Client: The target is a pyridoxamine 5'-phosphate oxidase family protein from Arthrobacter. Its site spans a helical stretch and the neighbouring loops and strands.

Target sequence: MTITPATTPDMPTSRTLPDTPPAIQGAYWESQSIQNTATVLTSTECWALAATQSAGRLGFFREGLLDIFPVNYFVRADHVYFRTSAGGTIATSYLEHAAFQIDQVDREARSGWTVLLNGPATRVEDPSLLTTLWGKAVDEPWAPGQRNLFFELTPSTVRGRQMGATH

Starting minibinder: SIAEEIRREVEEAFDNGKNLEMLKSVARKYLSGASPELMRDIDDILEELVDDGKPAQIVVDFLFHLAELMGVI

The two are predicted to dock like this:
């Protein structure tokens, strides 16, 4: 017997179990459930959605542990930019295998989306780019006397899902 | 040091009513290797930092960051 727990039924929506007559509902249609409106996003859609938010979560390795810190960011030319203190945990960590996650969730509408980027983050060292980044950060809170660095996350993969209502 | 001179001149501009032209002069004096295009961008950022009410130390941090990348300090 090889019933796959087919991608899985916690099961929601509209579809019924196998072999039941059409007059009976409750089929296994995991893709037909509340989660059945989930859509895999294209890279272009992921970047468009990422550009609508200003805070995300940076994942990185520090001393053999995986840490996750919230950061303010913006996107430009398929890269993510964020600012962090020079002596802080992020700036002194191993960022070659970083992850960046952004989302927006509407609990009332039971809808939302998530974008996950994986790739290295490196310190910005080009003066022209740095000046642009300072302009983007002018309205952020700053701690006077704290030296800040800007980082560029260059994703090797971009993945996203959108869930919820049809519009 | 050049870093101390930059800080002193920025603080002087702030003591003179956050004088934007004095701040632009600091950039021209110590970041003179910047292209004309980069210098215009620097001017714009200096104006935005002043207009947004940032303290002198934030302006110093901006100029120090550029000066370090350009090898001035």

Consultant: All structures and binding effects here are computed rather than measured. The 73-residue binder faces the site with helices 3 and 4 and the loop between them. Residues numbered above 100 belong to the target. Each variant is compared with the parent sequence, meaning the best design so far.

Client: What does H65K do in helix 4?

Consultant: Predicted binding is weaker. His65 rests against the target's Leu130 and Leu149 and hydrogen-bonds to the Asn148 backbone. With lysine, the binder cannot be placed reliably, suggesting that a flexible, charged chain is a poor substitute for the compact ring.

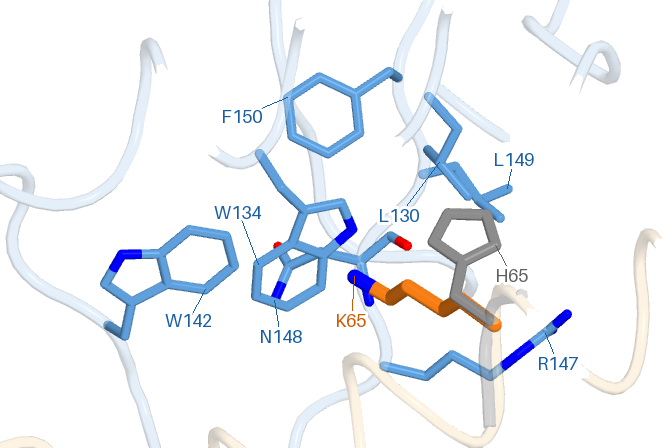
H65K laid onto the parent's pose, with the old side chain gray, the new one orange, and target residues including Leu130, Asn148 and Leu149 blue. Dashes in these pictures mark polar contacts in a single prediction; the text goes by what most predictions agree on, which may be fewer bonds.

Client: And D52K, in helix 3?

Consultant: This makes predicted binding much stronger. Aspartate only touches the target's Val138, while lysine keeps that contact and adds a salt bridge to Asp139. Offering a positive charge to an acidic neighbour probably explains the gain. This variant becomes the parent sequence.

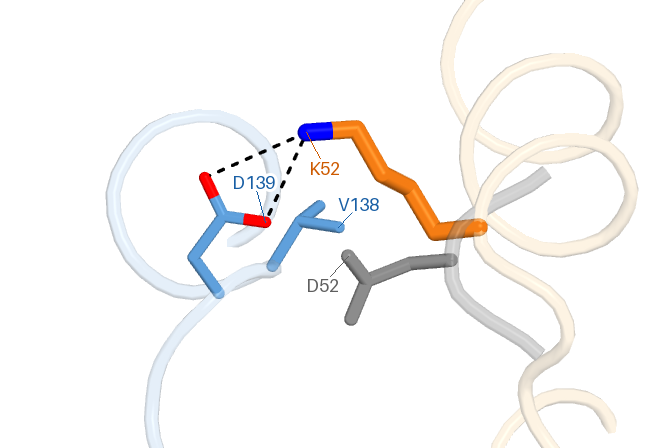
D52K beside target Val138 and Asp139.

Client: How about F64Q in helix 4?

Consultant: Predicted binding is about the same, so Phe64 stays. Either side chain merely grazes the target's Arg147. Elsewhere, Ile45 and Ile58 gain contact with Trp134, while His65 loses its hydrogen bond to Trp134 and its contact with Phe150. These shifts may cancel.

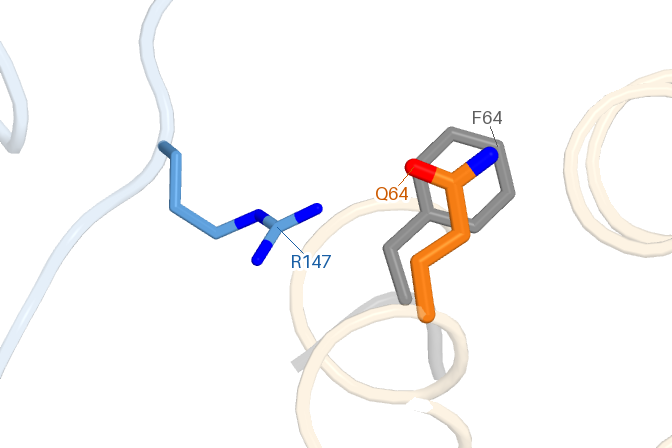
F64Q near target Arg147.

Client: What happens with D41E in helix 3?

Consultant: The variant has weaker predicted binding. Asp41 hardly reaches the target's Thr131, whereas the longer glutamate hydrogen-bonds to Ser128. Meanwhile, His65 loses its bond to the Asn148 backbone, though that trade does not clearly explain the result.

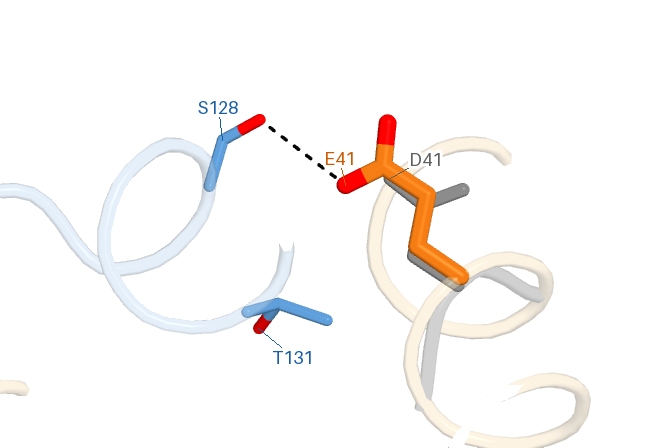
D41E with target Ser128 and Thr131.

Client: And K54S, in the connecting loop?

Consultant: Predicted binding is much weaker. Lys54 lies against the target's Val138 and hydrogen-bonds to its backbone. Serine is probably too short to do either, and the variant has no dependable bound arrangement.

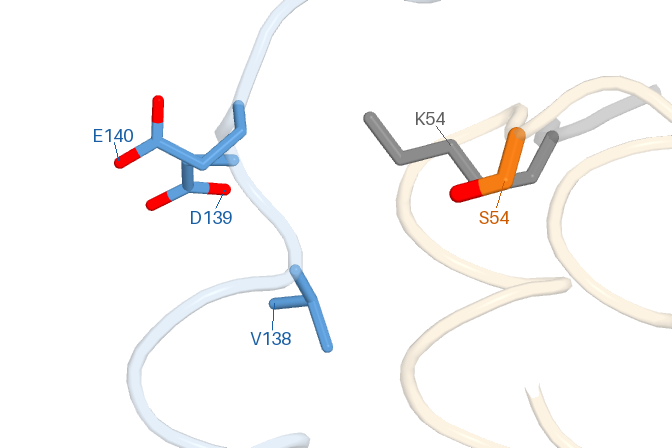
K54S with target Val138, Asp139 and Glu140.

Client: What about D61E in helix 4?

Consultant: There is little change in predicted binding. Glutamate keeps aspartate's contact with the target's Trp134, reaches Trp142 and hydrogen-bonds to Asn148, while the binder's Gln57 loses contact with Gly145. The added contacts bring no evident benefit, so Asp61 stays.

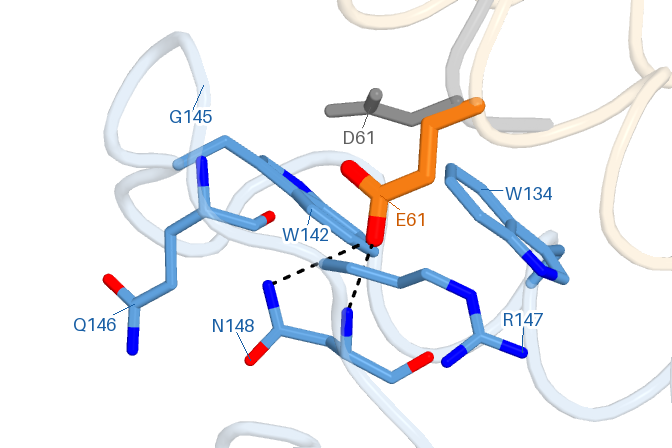
D61E among target Trp134, Trp142 and Asn148.

Client: How does H65V fare?

Consultant: It leaves predicted binding much weaker. In this parent, His65 nestles among the target's Leu130, Leu149 and Phe150 and hydrogen-bonds to Trp134 and the Asn148 backbone. Valine touches only Arg147. Together with the lysine result, this suggests that the pocket needs both the ring's shape and its polar atoms.

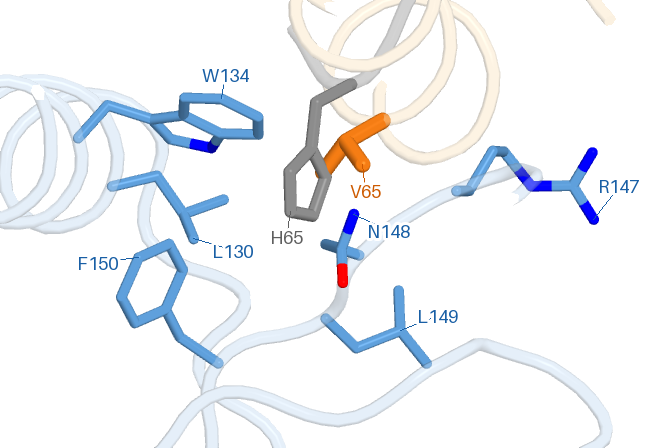
H65V with target Leu130, Trp134, Arg147, Asn148, Leu149 and Phe150.

Client: And F62S, on the same helix?

Consultant: Binding is predicted to be much weaker. Phe62 presses against the target's Trp134, and with serine no convincing complex emerges. A small hydroxyl side chain presumably cannot cover the tryptophan as an aromatic ring does.

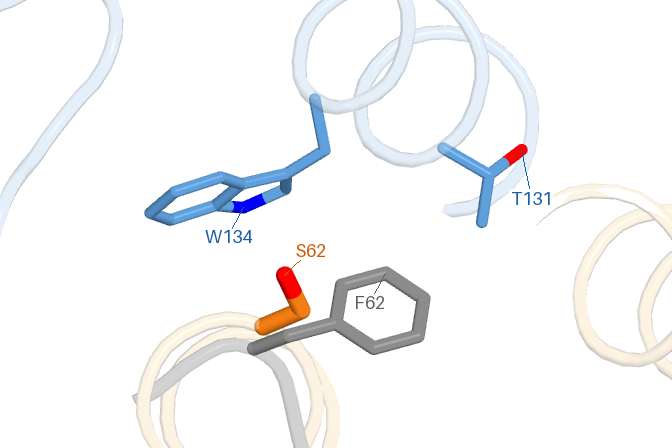
F62S beside target Thr131 and Trp134.

Client: What does I42E do in helix 3?

Consultant: Predicted binding becomes much weaker. Ile42 only brushes the target's Thr131, yet the glutamate variant has no reliable placement. Direct contacts do not explain this. The charge may disturb the binder's own hydrophobic packing.

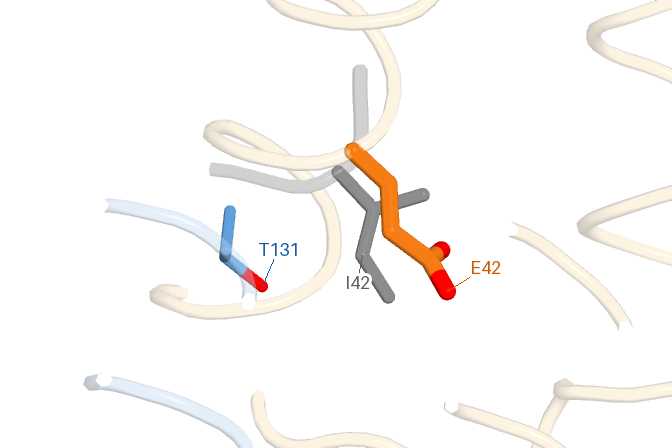
I42E near target Thr131.

Client: What about E68Y in helix 4?

Consultant: That mutation gives weaker predicted binding. Glu68 forms salt bridges with the target's Arg123 and Arg147, while neutral tyrosine just skims Arg147. Losing the charge pairing is the likely cost.

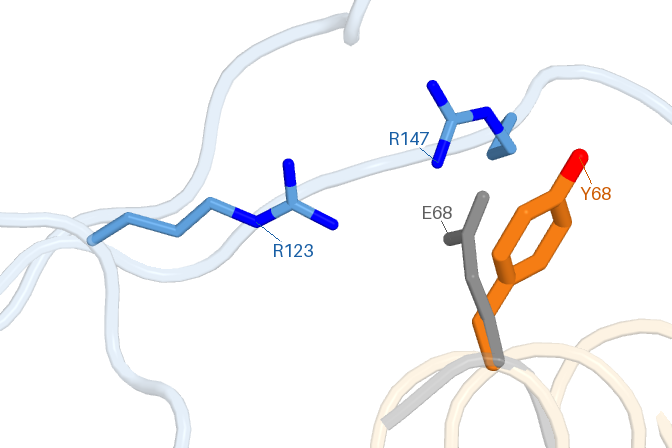
E68Y with target Arg123 and Arg147.

Client: And next door, L69A?

Consultant: Predicted binding is stronger, and the mutation joins the parent sequence. Leucine contacts the target's Glu125 and Leu130, whereas alanine sits against Pro127. The binder's Met70 also reaches Pro127, and Ile45 and Ile58 meet Trp134, although His65 loses its bond to the Asn148 backbone. A smaller side chain may let the helices settle more snugly.

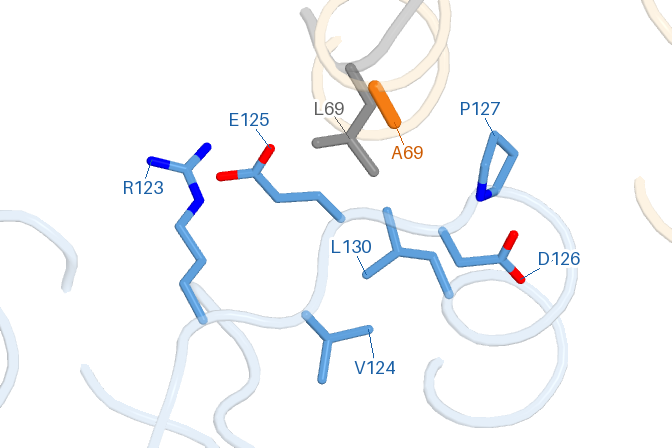
L69A with target Glu125, Pro127 and Leu130.

Client: How does D61L compare?

Consultant: Predicted binding is essentially unchanged, and Asp61 remains. Leucine touches the target's Trp134 as aspartate does, while Ile58 loses contact with Trp134 and Ala69 with Pro127. Extra hydrophobicity here seems to offer no net advantage.

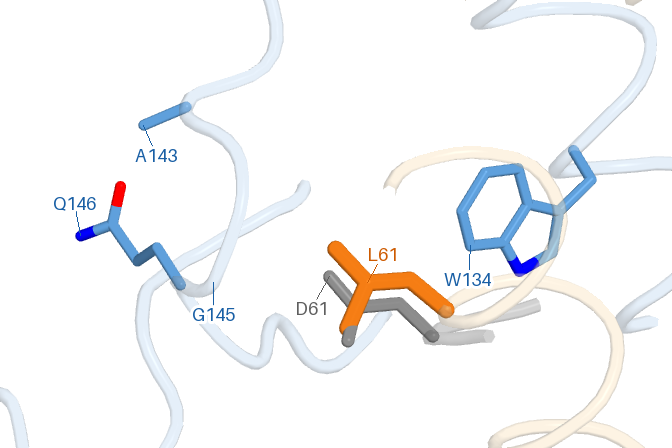
D61L near target Trp134, Ala143, Gly145 and Gln146.

Client: What happens with L38Y in helix 3?

Consultant: The result is weaker predicted binding. Leucine rests on the target's Pro127. Tyrosine also reaches Ser128 and Thr131, hydrogen-bonding to Thr131 and the Pro127 backbone. However, Lys54 loses its packing against Val138, and Leu66 against Pro127, so accommodating the rigid ring may compromise the fit elsewhere.

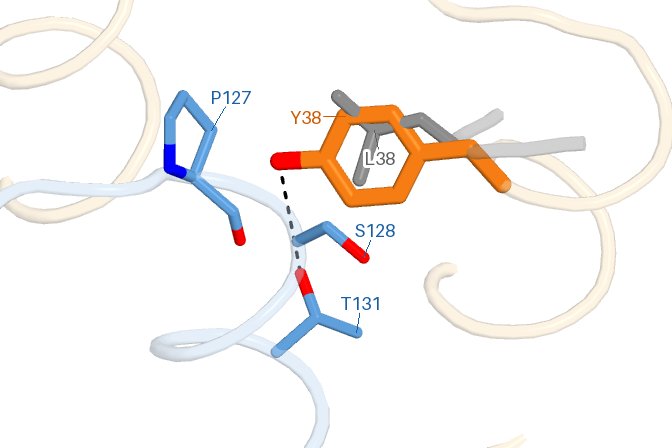
L38Y beside target Pro127, Ser128 and Thr131.

Client: What does F64Q do now that the parent carries Ala69?

Consultant: Here predicted binding is stronger, and this variant becomes the parent sequence. Neither residue at position 64 holds a lasting target contact, so the effect is probably indirect, perhaps because glutamine suits an exposed position. Leu38 gains contact with Thr131, and Asp61 meets Arg147 and hydrogen-bonds to the Asn148 backbone, while Lys54 loses packing against Val138. The same mutation can fare differently in a different parent.

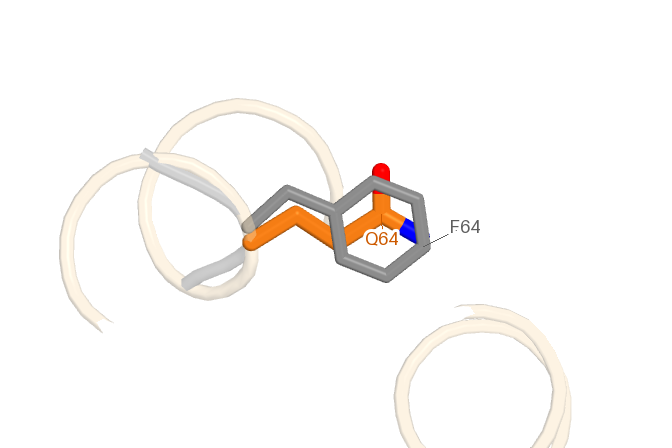
F64Q, with no target residue close enough to be drawn.

Client: And K52Y?

Consultant: Predicted binding holds roughly steady, so Lys52 stays. Tyrosine keeps the contact with the target's Val138 and lies against Asp139 in place of the salt bridge. A positive charge thus appears optional, and the earlier gain may owe much to removing aspartate's repulsion.

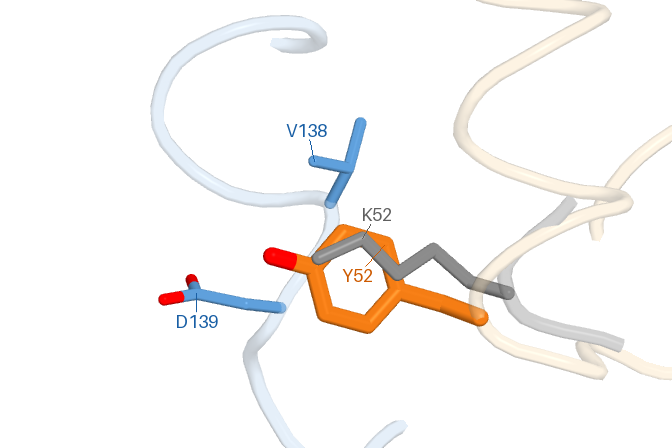
K52Y beside target Val138 and Asp139.

Client: What about E48P in helix 3?

Consultant: It makes little difference to predicted binding and is not kept. Both residues touch the target's Val138. Proline removes a negative charge near Asp139, and Asp41 and Leu66 gain contact with Thr131, but its tendency to strain helices may offset any benefit.

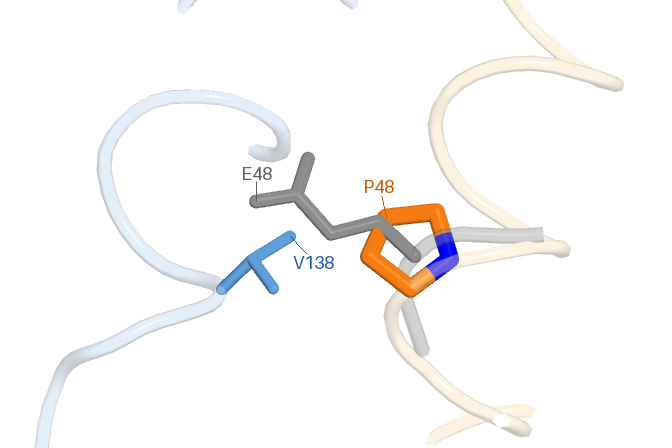
E48P next to target Val138.

Client: And E68P?

Consultant: Predicted binding is much weaker. The salt bridges to the target's Arg123 and Arg147 vanish, and proline makes no consistent contact. It may also distort helix 4, which would explain a larger penalty than tyrosine's.

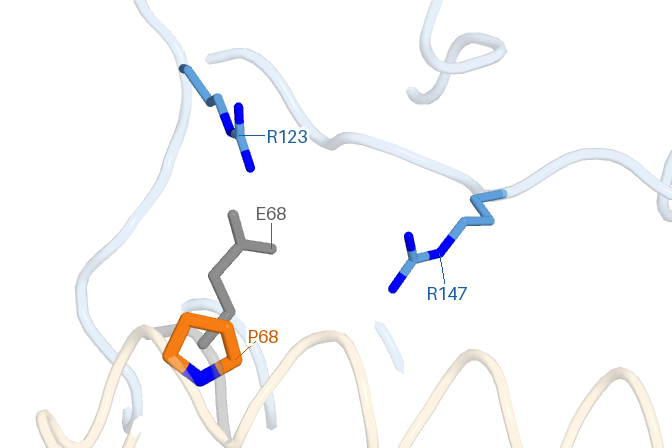
E68P with target Arg123 and Arg147.

Client: How does L38R fare?

Consultant: Predicted binding stays about level, and Leu38 is retained. Arginine keeps leucine's contacts with the target's Pro127 and Thr131 and adds Ser128. Its flexible chain may fit this edge more easily than tyrosine's ring.

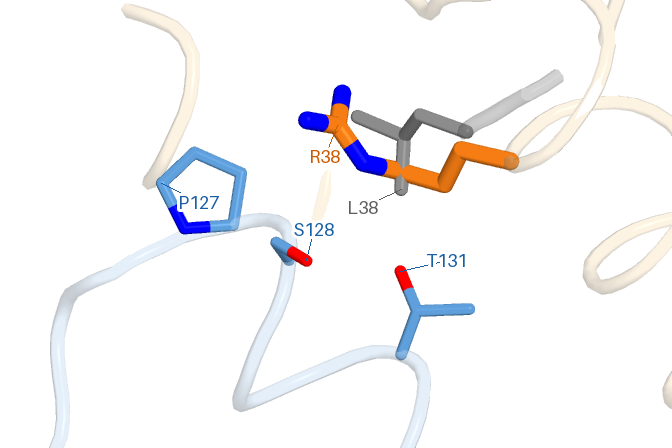
L38R beside target Pro127, Ser128 and Thr131.

Client: Which design is best overall?

Consultant: The one carrying D52K, L69A and F64Q, whose predicted binding is much stronger than the starting design's.

Final sequence: SIAEEIRREVEEAFDNGKNLEMLKSVARKYLSGASPELMRDIDDILEELVDKGKPAQIVVDFLQHLAEAMGVI

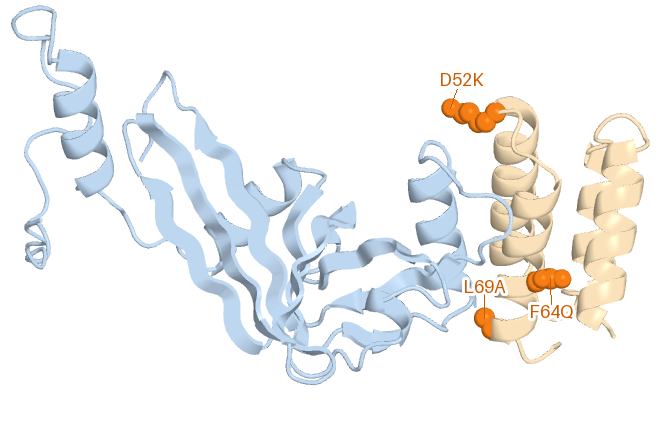
The final complex, with the target pale blue, the binder pale orange, and side chains that differ from the start as orange spheres.

Client: So what does this target want from a binder?

Consultant: The predictions favor histidine at binder position 65, fitted among the target's Leu130, Leu149 and Phe150, and an aromatic Phe62 against Trp134, flanked by hydrophobic Ile45 and Ile58. Around that centre, they favor an acidic residue at 68 for Arg123 and Arg147, a long hydrogen-bond donor at 54 for the Val138 backbone, and lysine or tyrosine at 52 beside Asp139. Small alanine suits 69, and with it in place, glutamine suits 64. Positions 48 and 61 tolerate the substitutions tried.

The predictions argue against aspartate at 52, glutamate at 41 or 42, tyrosine at 38, serine at 54 or 62, lysine or valine at 65, and tyrosine or proline at 68. They favor preserving the fit of the whole interface over simply adding contacts at one position.